Substitutions in an antibody Fv against an Rv0428c-like SH3 domain

Target, a histone acetyltransferase Rv0428c-like SH3 domain-containing protein (possibly a single domain of it): MTMPGHLPAGLAPGMRVVIRYLVSPGGSATDALGVLLSRDEHRCAVETRRGPVTIDLSAIVAAKQVPPPPERRRAPRPGTADGSSTGGV

Starting Fv: VH: EVQLVESGGVVVQPGGSLRLSCAASGFSLSGYTMSWVRQAPGKGLEWVSLISPTGSYIYYADSVKGRFTISRDNSKNSLYLQMSSLRAEDTALYYCASETFDVIKGQLYRKEVWGKGTTVTVSS VL: DIQMTQSPSSLSASVGDRVTITCQASQVVNDELNWYQQKPGKAPKLLIYDASSLQTGVPSRFSGSGSGTDFTFTISSLQPEDIATYYCQQDYDDTRTFGPGTKVDIK

Structure prediction before any mutation:
Amino acid sequence: MTMPGHLPAGLAPGMRVVIRYLVSPGGSATDALGVLLSRDEHRCAVETRRGPVTIDLSAIVAAKQVPPPPERRRAPRPGTADGSSTGGV
Amino acid sequence: EVQLVESGGVVVQPGGSLRLSCAASGFSLSGYTMSWVRQAPGKGLEWVSLISPTGSYIYYADSVKGRFTISRDNSKNSLYLQMSSLRAEDTALYYCASETFDVIKGQLYRKEVWGKGTTVTVSS
Amino acid sequence: DIQMTQSPSSLSASVGDRVTITCQASQVVNDELNWYQQKPGKAPKLLIYDASSLQTGVPSRFSGSGSGTDFTFTISSLQPEDIATYYCQQDYDDTRTFGPGTKVDIK
Repeated sequence: MTMPGHLPAGLAPGMRVVIRYLVSPGGSATDALGVLLSRDEHRCAVETRRGPVTIDLSAIVAAKQVPPPPERRRAPRPGTADGSSTGGV
Repeated sequence: EVQLVESGGVVVQPGGSLRLSCAASGFSLSGYTMSWVRQAPGKGLEWVSLISPTGSYIYYADSVKGRFTISRDNSKNSLYLQMSSLRAEDTALYYCASETFDVIKGQLYRKEVWGKGTTVTVSS
Repeated sequence: DIQMTQSPSSLSASVGDRVTITCQASQVVNDELNWYQQKPGKAPKLLIYDASSLQTGVPSRFSGSGSGTDFTFTISSLQPEDIATYYCQQDYDDTRTFGPGTKVDIK
């Protein structure tokens, strides 16, 4: 579905997406889950619960549209515990 | 060249209202979480409010809930703070700040910009 | 709101000394703890984010450690330009609470 280093053409700003990207060279990957804010030929930006992250397309491993989350009655928590399982920084 | 410039701080009476503005230049606010942080004379930093790029996440400190409203207009590259029911303890220098994360060549970077602040004095 | 405390409230040390500041959160904030430096008349400057990550352009003599509720900020060799007030800040929950600050002076 997703070619490495590319963002599928069908993903447009305003869609809810999950983008898996590399956080270190040859290293671990993590996910950006949220609303696609923008994209161009080199980069894209996602508004996650923890805040916005802008990602070089070359770092993308996989990306897809995802359904809306189940509705909750509390304010969203920041995406604070989404750190890489390998400890990339 | 990259800067945030706050404006609108004046002397105002208790119970009054005031709108602060923050204009960005040299970069686009649209990719940033924006915050207001204040500092009373001779005191520490106090976070006031934040707003995410789309406005989907808006939060306030307990001390200002119900009295202050944060907003942004990305087309004008600006952040606002509408303050009402002002009290003497709201007297402070109000900073505008921005934050985001970039992943460049597989490395995670945090980016922040702070303004120099605008002074609000609540005094009869 | 999560409450933050810092210790000590102020300190004086000599150039070259190791300086340690502690910060405690009223509830668990995992690693979501930042350290800011503020010099007189200037806006705050981020030094450390996520407990131990050094911000780009910040000298390596600054470091942070800890997790959960207890955090430590260290200046390995105090320099004259490090005279400032240092603040911890949690960004774990919906808010961004600062600690009360620690003023650092040179003897």

The site centres on the target strand from P52 to D56, where CDR-H3 pairs backbone to backbone. CDR-H2 sits against L37, E47 and R49, and the light chain reaches R50. Binder residues carry H: or L: for the heavy or light chain, target residues have no prefix, and numbering is sequential along each chain.

Every structure and effect described here is a computer prediction, not a measurement. Each design is built on and compared with the reference, the best design so far, which begins as the starting Fv.

Design 1. H:T100W is paired with L:D91S. H:T100, in CDR-H3, hydrogen bonds to the backbone of P52, while L:D91, in CDR-L3, has no lasting contact. Predicted binding is essentially unchanged, and the reference stays. The Fv docks differently, with the tryptophan against P67 and the serine free of the target, so this says little about tryptophan in the original arrangement.

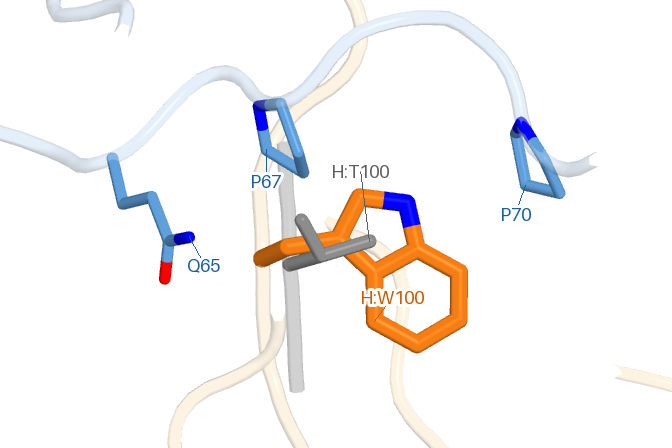
H:T100W near Q65, P67 and P70, with the old binder overlaid on the new pose, the old side chain gray, the new one orange and target residues blue. These views use one predicted model apiece and draw its polar contacts as dashes; only those that persist from model to model count as bonds in the text.

Design 2. The substitutions are H:F101L and L:S53L. H:F101 forms backbone hydrogen bonds with P52 and T54 and rests on V53; L:S53, in CDR-L2, makes no regular contact. Computed binding holds level, and neither is kept. The pose shifts, but H:L101 repeats the phenylalanine's contacts and L:L53 adds none. An aromatic ring seems unnecessary for covering V53.

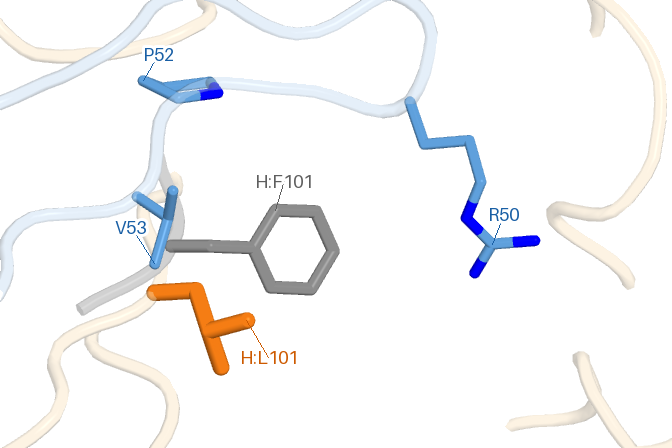
H:F101L with R50, P52 and V53.

Design 3. H:Y32R comes with L:Y92T. H:Y32, in CDR-H1, only grazes P52, and L:Y92, in CDR-L3, does not engage the target. The design is far less likely to bind, by the model, and is dropped. No reliable pose emerges. The tyrosines' sparse contacts do not explain the loss, although either might support the shape of its loop.

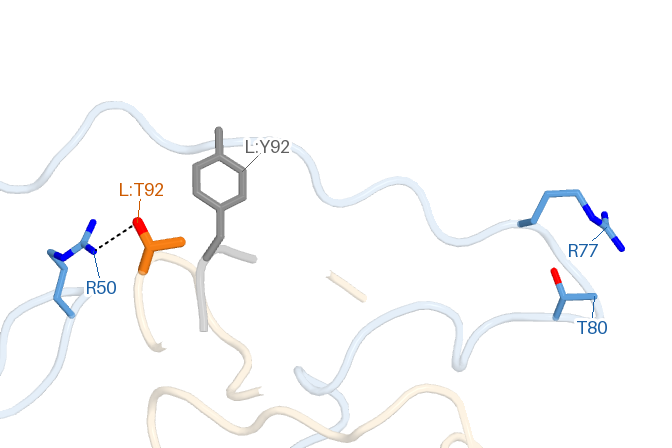
L:Y92T with R50, R77 and T80.

Design 4. H:Y32F alone removes the hydroxyl from the tyrosine at the edge of P52. Predicted binding is reduced, and the reference stands. Again the Fv cannot be placed with confidence. Since both replacements lack the phenolic hydroxyl, that group may help organize the binding loops, though no target contact shows this.

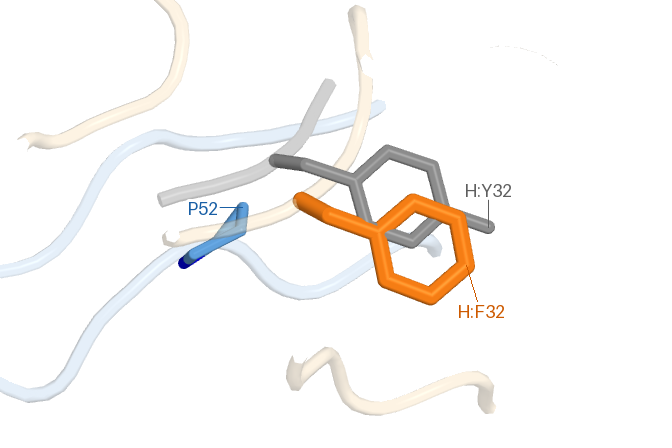
H:Y32F with P52.

Design 5. H:G106R adds a long side chain in CDR-H3, where the glycine pairs with the backbone of S24. This is expected to be a much stronger binder, and it becomes the reference. The pose shifts, the S24 pairing survives, and the arginine lies against L22. Its aliphatic stem probably covers nonpolar surface that glycine leaves open, and a less flexible backbone may also help.

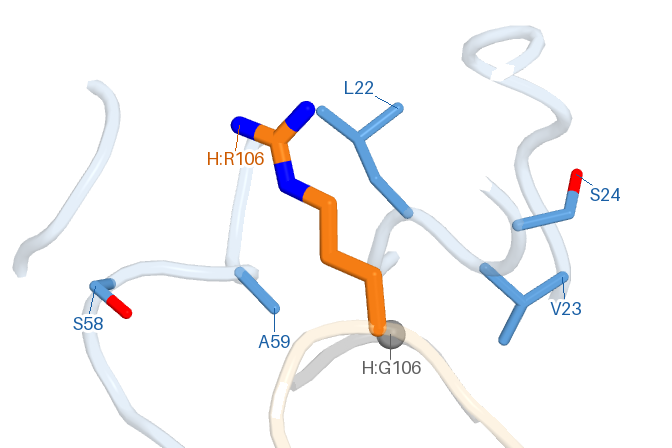
H:G106R with L22, V23, S24, S58 and A59.

Design 6. H:G31S is combined with L:N30D. H:G31, in CDR-H1, brushes P52, and L:N30, in CDR-L1, has no persistent contact. Computed binding goes up, so both enter the reference. The serine lightly touches L37, A45, P52 and T54, while the aspartate stays clear of the target. The serine may fill a small gap, or the added negative charge may suit this arginine-rich site; the pair does not separate these effects.

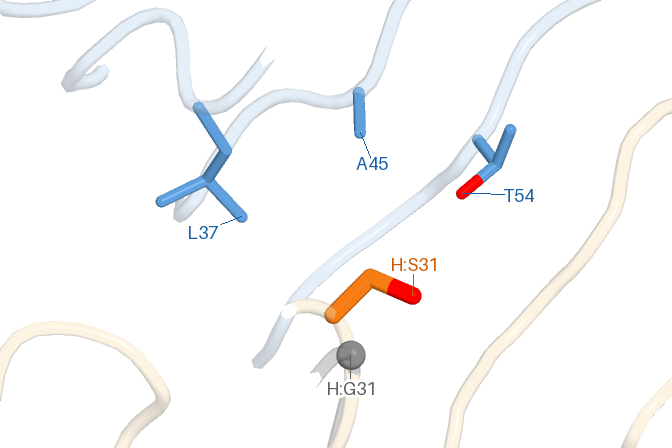
H:G31S with L37, A45 and T54.

Design 7. H:F101L returns, now with H:K105G. H:F101 pairs with the target strand and covers V53, and H:K105 hydrogen bonds to D56 through its backbone. Predicted binding is improved, and both are carried forward. Each position keeps its contacts, although H:R106 loses a hydrogen bond to the backbone of S58, so contacts do not account for the gain. Glycine may ease the turn of the loop, but neither substitution is tested alone.

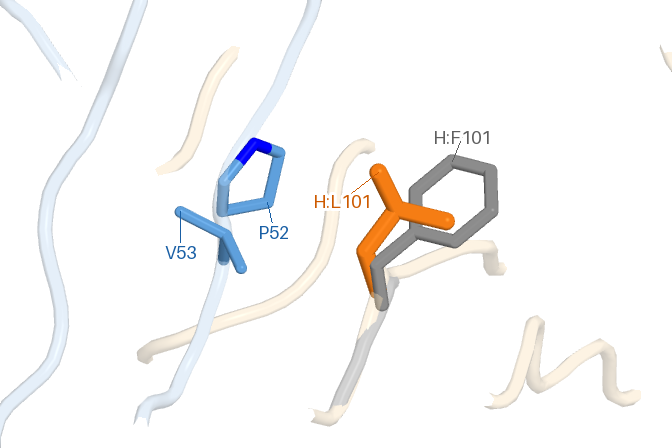
H:F101L with P52 and V53.

Design 8. L:E32K reverses the charge of a CDR-L1 residue that lies against R50 and forms a salt bridge with it. By the model, the Fv is about as likely to bind as before, and the glutamate stays. The lysine still rests on R50 despite the like charges. This salt bridge apparently contributes little, perhaps because water screens it.

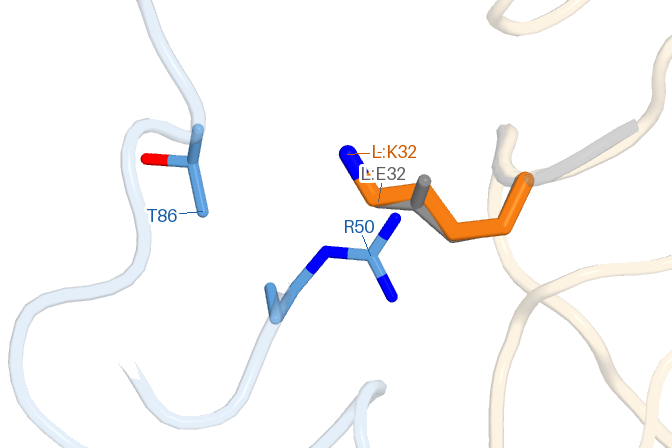
L:E32K with R50 and T86, the old binder overlaid on the new pose.

Design 9. H:Y57L and H:L108W go in together. H:Y57, in CDR-H2, lies across E47 and R49, and H:L108, in CDR-H3, just reaches V23. Computed binding goes down sharply, and both are discarded. H:L57 keeps only a faint contact with R49, while H:W108 meets V23 and hydrogen bonds to Y21. H:S56 gains a hydrogen bond to E47, but H:G105 loses its bond to D56. Loss of the broad tyrosine face could be responsible, as could a bulky tryptophan displacing CDR-H3.

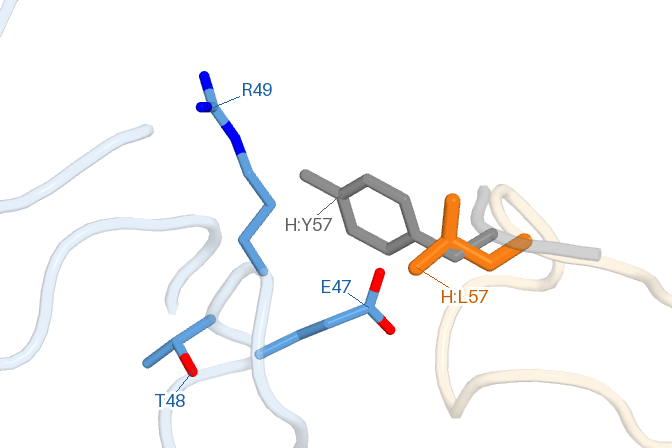
H:Y57L with E47, T48 and R49.

Design 10. H:P53A and H:V103A trim two side chains. H:P53, in CDR-H2, sits among L37, E47 and P52. H:V103 nestles against Y21, V23 and I55, and its backbone bonds to R43, T54 and D56. The result is expected to be a far weaker binder and is not kept. It has no dependable pose. Alanine probably underfills one or both patches, and removing proline may also loosen CDR-H2.

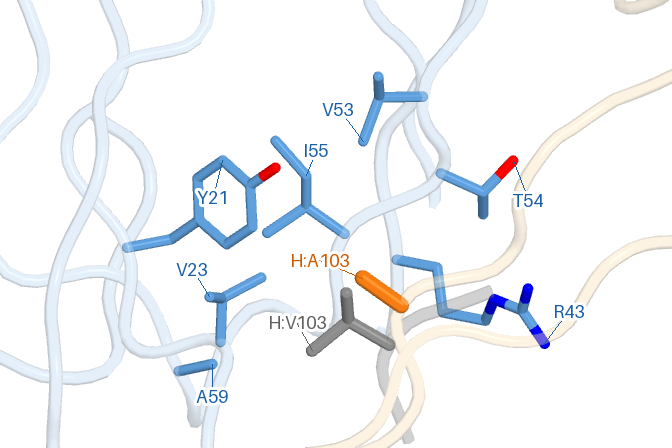
H:V103A with Y21, V23, R43, V53, T54, I55 and A59.

Design 11. H:T100S accompanies H:L101Q. The threonine hydrogen bonds to the backbone of P52, and the leucine pairs with the strand and covers V53. Predicted binding is reduced, leaving the reference in place. Serine only skims P52, glutamine retains the leucine's contacts, and H:V103 loses its backbone bond to R43. The threonine methyl may orient its hydroxyl, or a polar amide may be a poor partner for V53.

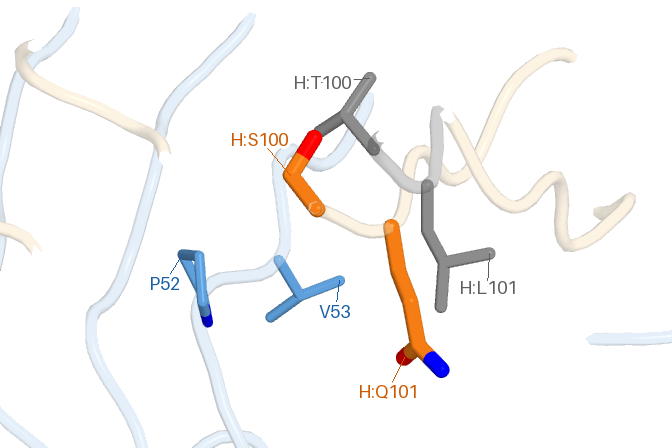
H:L101Q and H:T100S with P52 and V53.

Design 12. H:E99Y replaces a CDR-H3 glutamate in marginal contact with P52. Computed binding stays about the same, and the substitution is not adopted. The pose shifts, the tyrosine settles on P52, and L:D91 gains a salt bridge with R50. Aromatic rings often suit proline, but here the added contacts bring no net predicted benefit.

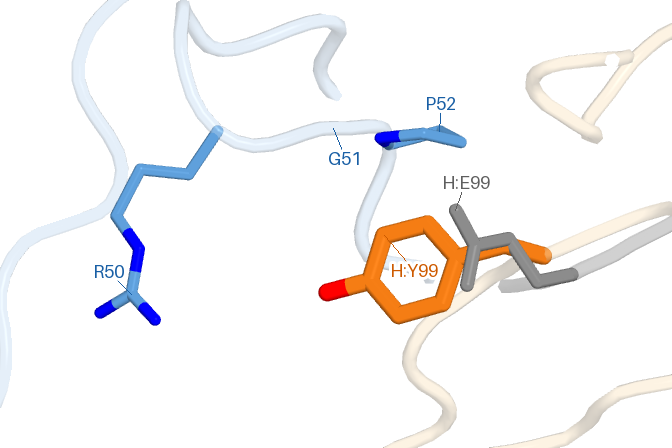
H:E99Y with R50, G51 and P52.

Design 13. H:T100I is made with H:D102E. H:T100 bonds to the backbone of P52, and its CDR-H3 neighbour H:D102 forms a salt bridge with R43. The model finds this design less likely to bind, so it is set aside. Isoleucine contacts P52 but has no hydroxyl to bond with it, and glutamate preserves the salt bridge. L:D91 gains a backbone bond to R50, while H:V103 loses its bond to R43. The missing hydroxyl or the longer acid may disturb the fit along the strand.

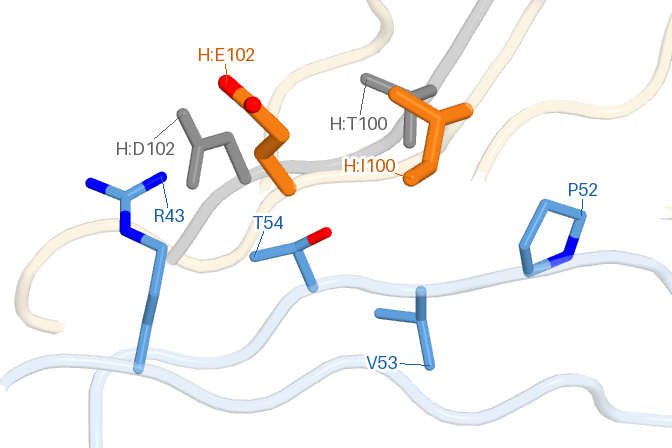
H:T100I and H:D102E with R43, P52, V53 and T54.

Design 14. The pair is H:T33A and H:D102S. H:T33, in CDR-H1, lightly touches G51 and P52, and H:D102 is the charge partner of R43. Computed binding goes down, and the reference is retained. Alanine rests on P52, while serine gives up the salt bridge and merely brushes T54. L:D91 again gains a backbone bond to R50, and H:V103 again loses R43. The aspartate may hold R43 in position for that bond, although a cost from H:T33A cannot be excluded.

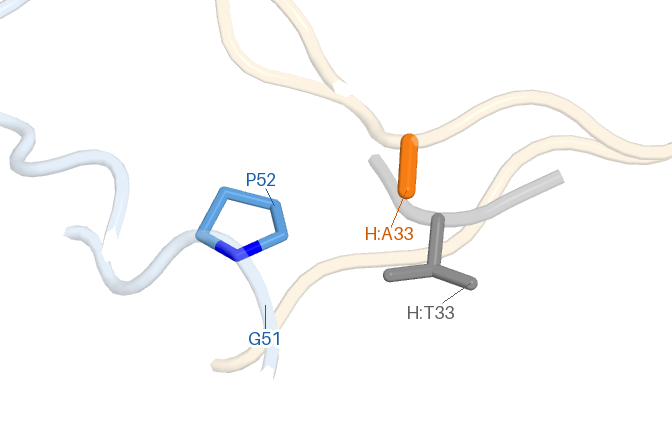
H:T33A with G51 and P52.

Design 15. H:L101M joins H:L108F. H:L101 covers V53 while pairing with the strand, and H:L108 sits at the margin of V23. A weaker binder is expected, and neither is kept. The pose shifts, methionine retains the leucine's contacts, phenylalanine lies on Y21 and V23, and H:R106 also reaches V23. The added contacts do not explain the decline. Both designs with an aromatic at H:108 fare worse, hinting at crowding, but each carries a second substitution.

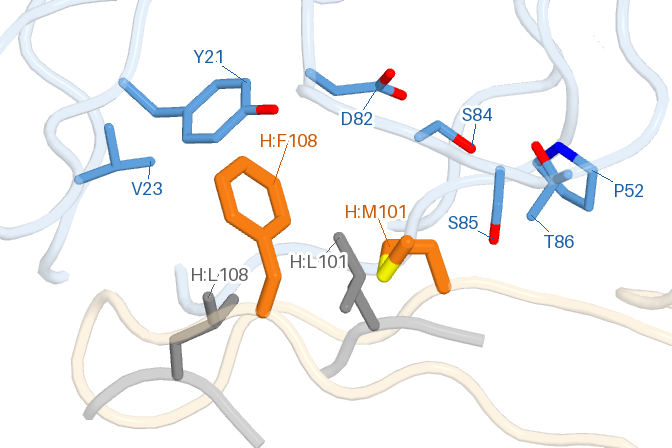
H:L101M and H:L108F with Y21, V23, P52, D82, S84, S85 and T86.

The best overall is design 7, which carries H:G31S, H:F101L, H:K105G, H:G106R and L:N30D. Its interface is confidently modelled, and its predicted binding is far better than that of the starting Fv.

Final Fv: VH: EVQLVESGGVVVQPGGSLRLSCAASGFSLSSYTMSWVRQAPGKGLEWVSLISPTGSYIYYADSVKGRFTISRDNSKNSLYLQMSSLRAEDTALYYCASETLDVIGRQLYRKEVWGKGTTVTVSS VL: DIQMTQSPSSLSASVGDRVTITCQASQVVDDELNWYQQKPGKAPKLLIYDASSLQTGVPSRFSGSGSGTDFTFTISSLQPEDIATYYCQQDYDDTRTFGPGTKVDIK

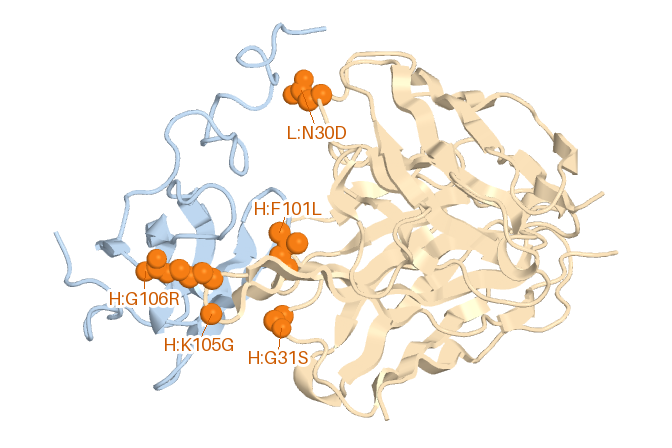
The final complex, with the target pale blue, the binder pale orange and side chains that differ from the start as orange spheres.

Against this target, the predictions favor a CDR-H3 that pairs its backbone with P52, T54, D56 and S24. Along it they favor threonine at H:100 for the P52 backbone, leucine or phenylalanine at H:101 over V53, aspartate at H:102 for R43, and valine at H:103 against Y21, V23 and I55. Glycine suits H:105, and arginine at H:106, against L22 and A59, gives the only gain traced to a single substitution. In CDR-H2, the favored design keeps the small hydroxyl side chains H:S52 and H:T54 bonded to E47, with H:P53 and H:Y57 supplying packing. Light-chain acids meet R49 and R50, though the charge at L:32 appears dispensable.

The predictions argue against replacing H:Y32 and, on evidence from paired substitutions only, against shrinking H:P53, H:V103 or H:Y57, altering H:T100 or H:D102, or placing an aromatic at H:108. Extra contacts alone do not reliably improve predicted binding.